Scientist: An arginine on one of the target's loops sits among the antibody's light-chain side chains. The target is an Fe-S metabolism associated domain-containing protein from Verrucomicrobiota, possibly just one domain of it.

Its sequence is: MPPALQELIDFFEHLPESERRDNLISMAETVDAHAPQPGQSYEVEEVRKDPECADTVGIFLQQDEGGRVRFAVTLGPRVQTLTRALAAILCRGLNGCTAAEILAISPDFIPRIVGAELVRLRSQTVYYVLQRMKQAAENAIVKA

The starting Fv, with each chain numbered sequentially, is: VH: QVQLKESGPGLVAPSQSLSITCTVSGFSLTSYGINWVRQPPGKGLEWLGMISYIDYKLYNSALKSRLSISKDNSKSQVFLKMNSLHTDDTARYYCARMDDDNPDYWGQGTTLTVSS VL: DIQMTQSPASLSASVGETVTITCRASGNVIYDLAWYQQKQGKSPQLLVYYADDLADGVPSRFSGSGSGTQYSLKINSLQPEDFGSYYCQHSILLVSTFGGGTKLEIK

Predicted complex (target, then binder):
């Protein structure tokens, strides 16, 4: 498990339900800090609307000289709070991973962050951003 | 055909407890959740809490220490309990079916008066 | 906690007029906003959900709009049956709050 992602898991997993919800809302409010920077080049840029989401989601991936990935995201105005929270969490948690490390991550951590009940009630949406980021990582490997 | 009906004690003394039953028909509590909402006389709507079809429960944070929601799927009943009643708890109490996140069908409500 | 401020608190209008009711949230509710109608002595009824989707059976003269922290309900060409109270509600991550309400009265 990547260290930054493990820190996020550890933070959310033991929160009481109301504090978990408040922190998910706070995380969603930070997602705009992960917007693509003007003039920055990205090896993968995928902007589209999928049925799993209420609006467009753009996934932007760049790699440094060591193959370490940084994600940026764009989210259409109707993208739901839970998807925004997971986008922010993953931009932070996957920062500095290699594409291969990203592809190896099991999604089993998601219930530990958002809670098993919310996963059951929102099963189509809670895995969406991770799936998109894994596809971007796979595309980055192919292009290299 | 979707129906919800609240039944409660009508009149309760301060400091006592409230128990209101929501009886539903035309849908299953294993497929839909229930919201509880109250309305003091001449005032607006106040959300009290919800119980989902999987028994997940959330409460209004200001009232959480006094509220409890439970259900019996086989009897098609949902229960609202509120402890330590105040005269400010005088209101019409509604249950409503939750479609996704929003109450779509409402009961007629039952009036609770908290008075000595 | 996200608070909902609804305006105006009361509104007088004539049949055939167009009115707009506004709801402002203290934080971004991201289209998780619904509108309800409550006629005198009756239970509330859902009009609009997800900010701009009409509930089944709601006449097209009702429309919802908005984004972020500010949302509106518009009623075109008021009919006699439209008079009553209107409430907005957010439901972010299944926790709900209602606005204070708007009483719409016949002029």
């Amino acid at each position: 498990m990547p260290p930054a992602l493990q820190e996020l898991i550890d933070f959310f997993e033991h929160l009481p339900e109301s504090e978990r919800r408040d922190n998910l809302i706070s995380m969603a409010e930070t997602v705009d800090a992960h917007a693509p920077q003007p003039g920055q080049s990205y090896e993968v840029e995928e902007v589209r609307k999928d049925p799993e989401c209420a609006d467009t989601v753009g996934i932007f991936l760049q790699q440094d000289e060591g193959g370490r990935v940084r994600f940026a995201v764009t989210l259409g105005p109707r993208v739901q709070t839970l998807t925004r929270a997971l986008a922010a969490i993953l931009c932070r948690g996957l920062n500095g991973c290699t594409a291969a490390e990203i592809l190896a991550i099991s999604p089993d951590f998601i219930p530990r962050i958002v809670g098993a009940e919310l996963v059951r009630l929102r099963s189509q949406t809670v895995y969406y951003v991770l799936q998109r980021m894994k596809q971007a990582a796979e595309n980055a490997i192919v292009k290299a | 055909q979707v129906q919800l009906k609240e039944s409660g004690p009508g009149l309760v003394a301060p400091s006592q407890s409230l128990s209101i039953t929501c009886t539903v028909s035309g849908f299953s509590l294993t497929s839909y959740g229930i919201n509880w909402v109250r309305q003091p006389p001449g005032k607006g709507l106040e959300w009290l809490g919800m119980i989902s079809y999987i028994d997940y429960k959330l409460y209004n944070s200001a009232l959480k220490s006094r509220l409890s929601i439970s259900k019996d799927n086989s009897k098609s009943q949902v229960f609202l309990k509120m402890n330590s009643l105040h005269t400010d708890d005088t209101a019409r109490y509604y249950c409503a079916r939750m479609d996704d996140d929003n109450p779509d069908y409402w009961g007629q409500g039952t009036t609770l008066t908290v008075s000595s | 906690d996200i608070q909902m401020t609804q305006s105006p608190a009361s509104l007088s209008a004539s049949v055939g007029e167009t009115v707009t009711i506004t709801c402002r949230a203290s934080g971004n509710v991201i289209y998780d906003l619904a509108w309800y109608q409550q006629k005198q002595g009756k239970s509330p009824q859902l009009l609009v959900y997800y900010a701009d989707d009409l509930a089944d059976g709601v006449p097209s003269r009702f429309s919802g709009s908005g984004s972020g922290t500010q949302y509106s309900l518009k009623i075109n060409s008021l009919q006699p049956e439209d008079f009553g109270s209107y409430y907005c509600q957010h439901s972010i991550l299944l926790v709900s709050t209602f606005g204070g309400g708007t009483k719409l009265e016949i002029k």

How does it sit?

Colleague: The light chain meets that arginine, R78, its loop, and helical residues such as the target's R21 and I25. Heavy CDR-H2 lies against the target's L121. These structures and outcomes are all computed, with no binding measured.

Scientist: Take light I30V. The isoleucine rests against the target's T81 and R84.

Colleague: This is expected to be a stronger binder, and the edit stays. Valine keeps R84 but eases off T81. Less bulk may suit this polar spot, though the contacts don't explain the gain.

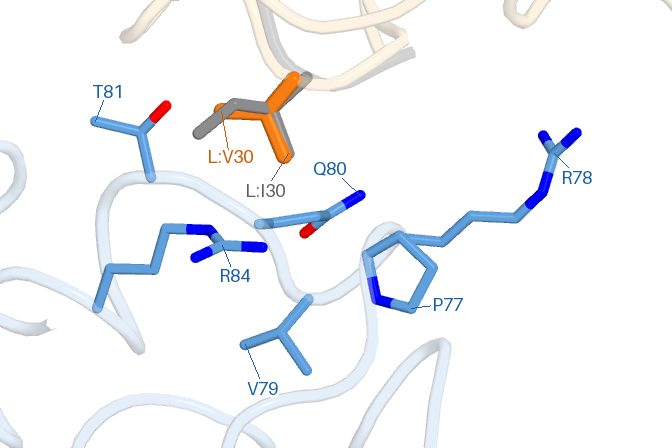
Light I30V beside target P77 through T81 and R84, with the old side chain gray, the new one orange and the target blue. Throughout, dashed lines are the polar contacts of just the one model drawn; the text follows the consensus of the predictions, so the two can differ.

Scientist: What about light V95D? That CDR-L3 valine leans on the target's R21.

Colleague: It is predicted to bind more weakly, so valine remains. The aspartate finds no lasting contact, and light D1 loses its salt bridge to R21. An arginine's stem offers nonpolar surface, which valine probably uses better.

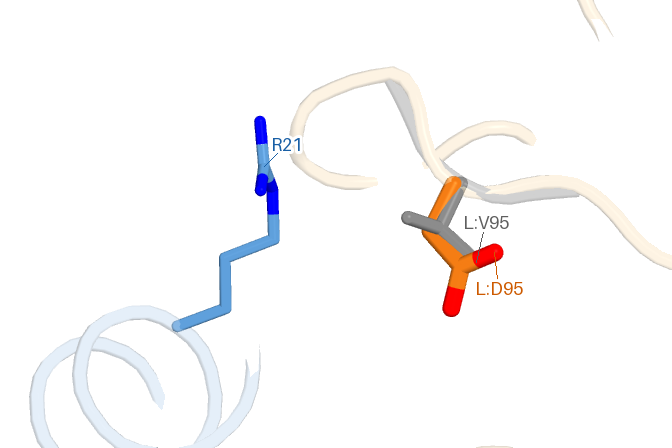
Light V95D with target R21.

Scientist: And light G27R, where the CDR-L1 glycine only grazes the target's E29?

Colleague: That is predicted to bind much more tightly and becomes the best design so far. Arginine lies along the target's I25, hydrogen-bonds to S26 and forms a salt bridge with E29. Its reach and charge likely recruit a helix face that glycine leaves unused.

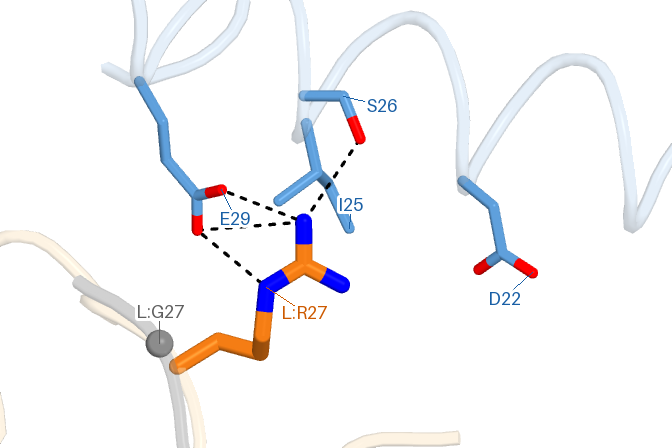
Light G27R with target D22, I25, S26 and E29.

Scientist: Light L93 nestles against the target's R21, I25 and L82. How does L93D fare?

Colleague: The edit is predicted to be severely damaging, so leucine stays. No reliable pose emerges, leaving the new contacts unknown. Presumably a charge is costly in this largely nonpolar pocket.

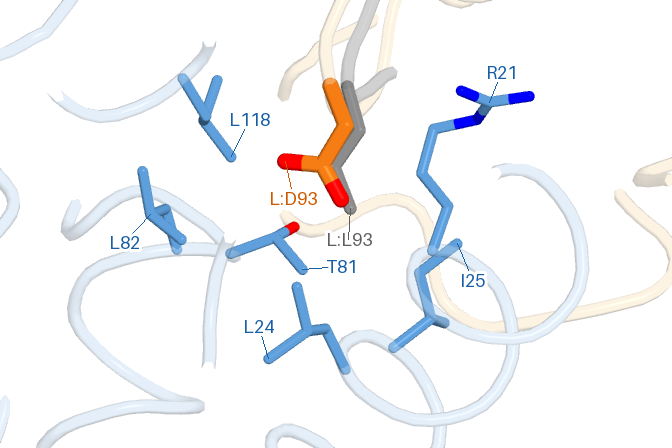
Light L93D with target R21, L24, I25, T81, L82 and L118.

Scientist: On the heavy chain, L58 touches the target's E17. What does L58F do?

Colleague: It is predicted to be tolerated, without gain, and isn't kept. The ring contacts the target's E117 and L121. Heavy K64 pairs with E17, but heavy Y56 loses its hydrogen bond there and heavy Y53 leaves L121. These changes may cancel.

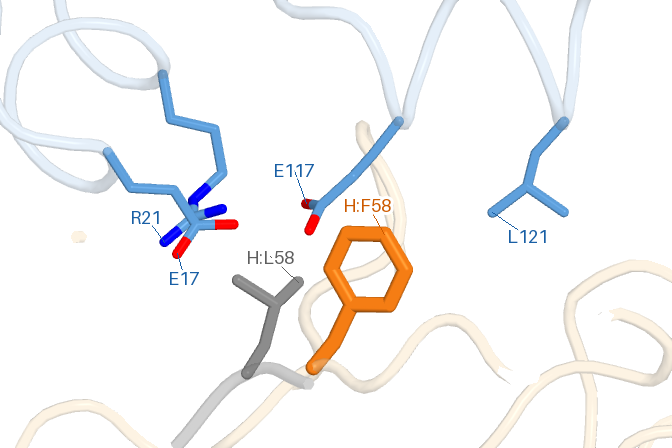
Heavy L58F with target E17, R21, E117 and L121.

Scientist: Light D52, in CDR-L2, makes a salt bridge with the target's R78. Suppose the step is D52P.

Colleague: Then a weaker binder is expected, and aspartate stays. Proline hardly reaches R78. Light D53 picks up a salt bridge to it, but apparently doesn't make up for the lost one.

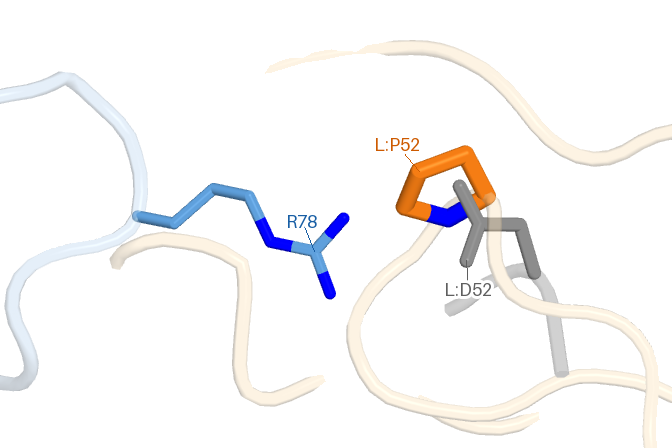
Light D52P with target R78.

Scientist: Nearby, light Y50 only brushes the target's R78 in the best design so far. What about Y50F?

Colleague: Predicted binding is essentially unchanged, so tyrosine remains. Phenylalanine settles against the target's A54, R78 and Q80, with a backbone hydrogen bond to R78. The hydroxyl seems dispensable.

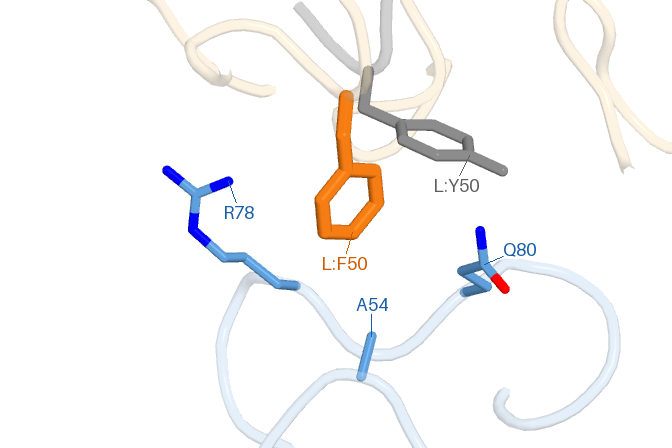
Light Y50F with target A54, R78 and Q80.

Scientist: And light D52R, again replacing the aspartate paired with the target's R78?

Colleague: That is expected to be a much weaker binder and is dropped. The new arginine scarcely touches R78, though light D53 again pairs with it. Like charges probably add repulsion to the loss of the salt bridge.

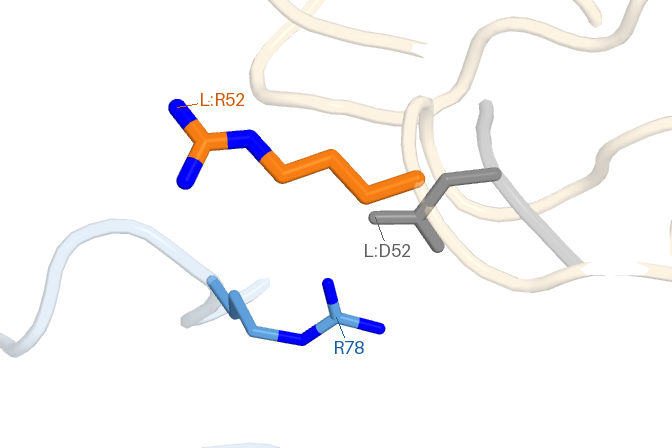
Light D52R with target R78.

Scientist: Heavy Y56 hydrogen-bonds to the target's E17 and covers E117 and L121. How about Y56M?

Colleague: It is predicted to bind about as well, and tyrosine stays. Methionine retains E117 and L121 without the hydrogen bond, suggesting that covering this surface matters more.

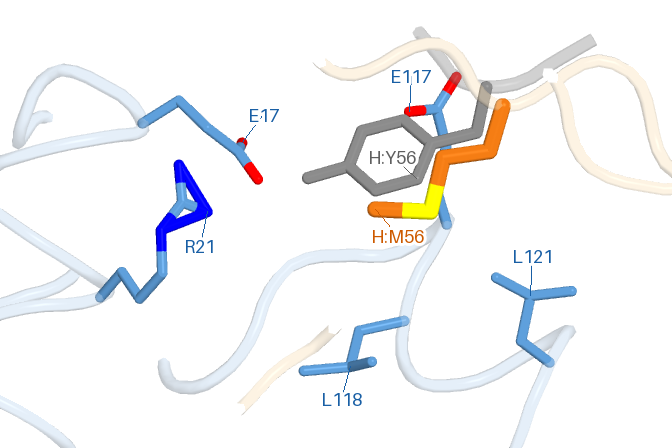
Heavy Y56M with target E17, R21, E117, L118 and L121.

Scientist: Light Y31 lies against the target's P77 and R78. What happens with Y31S?

Colleague: It is predicted to bind more weakly, so it isn't adopted. Serine hydrogen-bonds to the P77 backbone and still touches R78, but likely cannot replace a broad ring against proline and arginine.

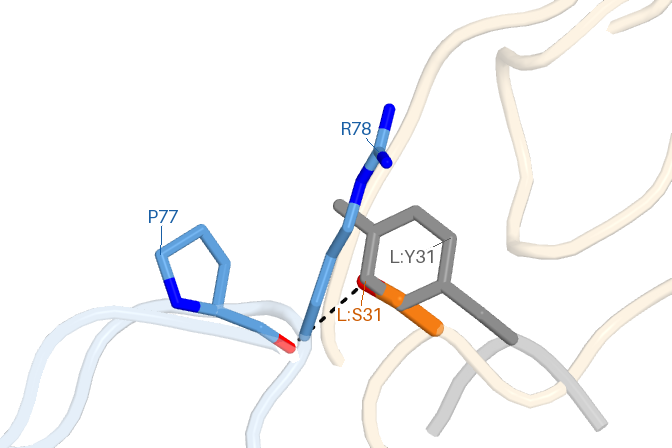
Light Y31S with target P77 and R78.

Scientist: Consider heavy S52D. The serine sits against the target's L121.

Colleague: The edit is predicted to be damaging, and serine is retained. Aspartate touches the same leucine, so the contacts alone don't explain it. Shielding a charge from water beside a nonpolar residue is a plausible cost.

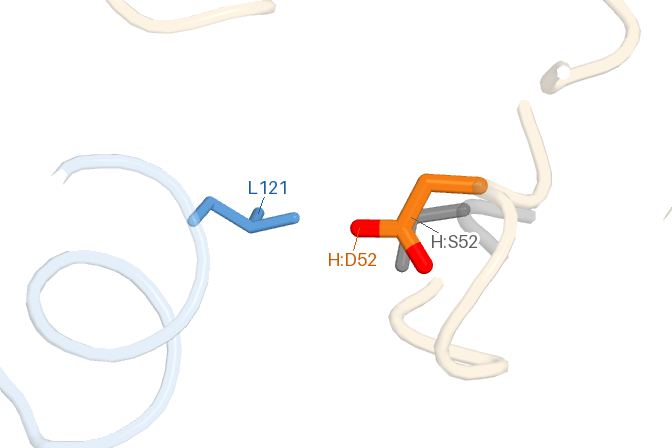
Heavy S52D with target L121.

Scientist: What if light Y31, the ring against the target's P77 and R78, takes the edit Y31D?

Colleague: Much weaker binding is predicted, so tyrosine stays. Aspartate loses P77 and touches R78 without forming a salt bridge. As with serine, the ring's surface is gone, and extra charge near light D52 and D53 may compound the loss.

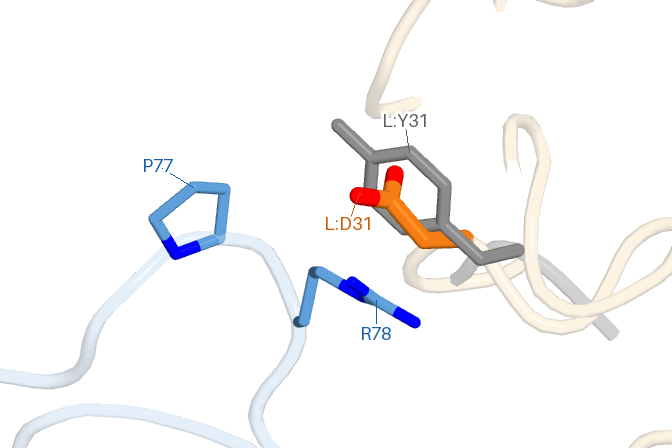
Light Y31D with target P77 and R78.

Scientist: Light V30 now only skims the target's P77, V79, Q80, T81 and R84. What does V30N bring?

Colleague: It is predicted to be advantageous, giving a new best design so far. Asparagine fits against Q80 and R84 and hydrogen-bonds to T81 and R84. Its amide probably satisfies polar groups that neither isoleucine nor valine can.

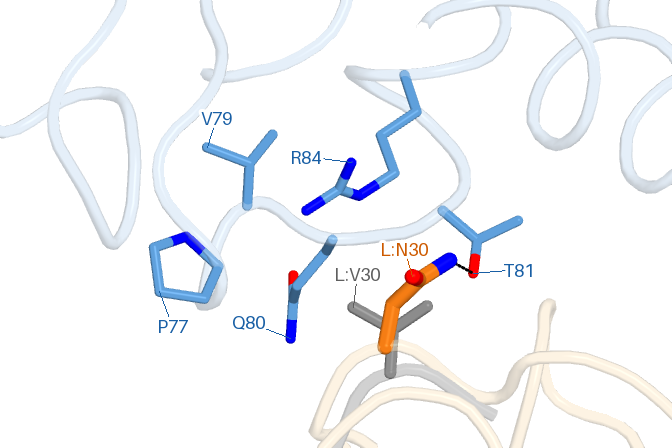
Light V30N with target P77, V79, Q80, T81 and R84.

Scientist: How does light D52L compare with the aspartate and its salt bridge to the target's R78?

Colleague: A weaker binder is expected, and aspartate remains. Leucine rests on R78, and light Y50 gains a backbone hydrogen bond to it. With proline and arginine also falling short, the negative charge looks like what counts.

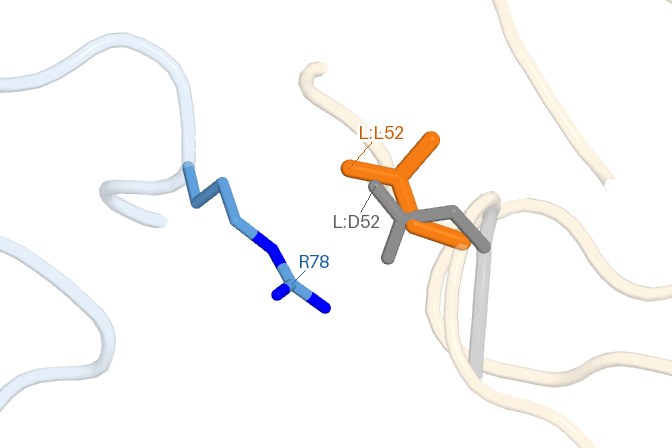
Light D52L with target R78.

Scientist: And light V29I, where valine makes only glancing contact with the target's T81?

Colleague: It is predicted to be neutral and isn't carried forward. Isoleucine is just as marginal at T81, so its extra carbon seems to find nothing useful.

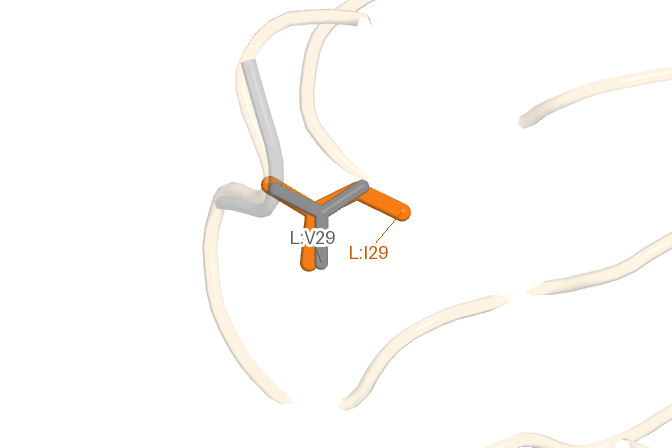
Light V29I, with no target residue close enough to draw.

Scientist: Which design comes out best overall?

Colleague: The one with light G27R and I30N, the latter reached through valine. It is predicted to bind much more tightly than the start, with a confidently modelled interface in which light R27 also pairs with the target's D22.

Its sequence is: VH: QVQLKESGPGLVAPSQSLSITCTVSGFSLTSYGINWVRQPPGKGLEWLGMISYIDYKLYNSALKSRLSISKDNSKSQVFLKMNSLHTDDTARYYCARMDDDNPDYWGQGTTLTVSS VL: DIQMTQSPASLSASVGETVTITCRASRNVNYDLAWYQQKQGKSPQLLVYYADDLADGVPSRFSGSGSGTQYSLKINSLQPEDFGSYYCQHSILLVSTFGGGTKLEIK

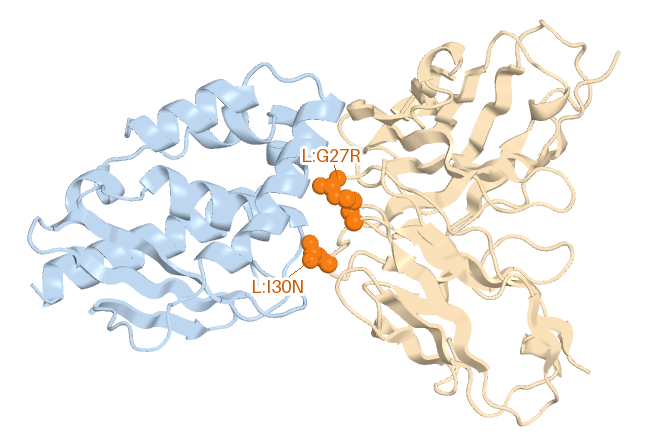
The final complex, with the target pale blue, the binder pale orange and side chains that differ from the start as orange spheres.

Scientist: So what does this target want from a binder?

Colleague: The predictions favor a long, positive side chain at light 27 for the target's D22 and E29, and a small amide at light 30 for T81 and R84. Around the target's R78, they favor an acid at light 52 and a ring at light 31. Light 93 and 95 do best staying nonpolar, against the target's L82 and R21 respectively.

On the heavy chain, uncharged CDR-H2 residues cover the target's L121, with some latitude at 56 and 58. Heavy D101 pairs with the target's R122, though no step tests it.

The predictions argue against removing or reversing the charge at light 52, and against aspartate at light 31, 93 or 95 or heavy 52. A nearby target arginine is not enough reason to add an acid where the existing side chain supplies packing.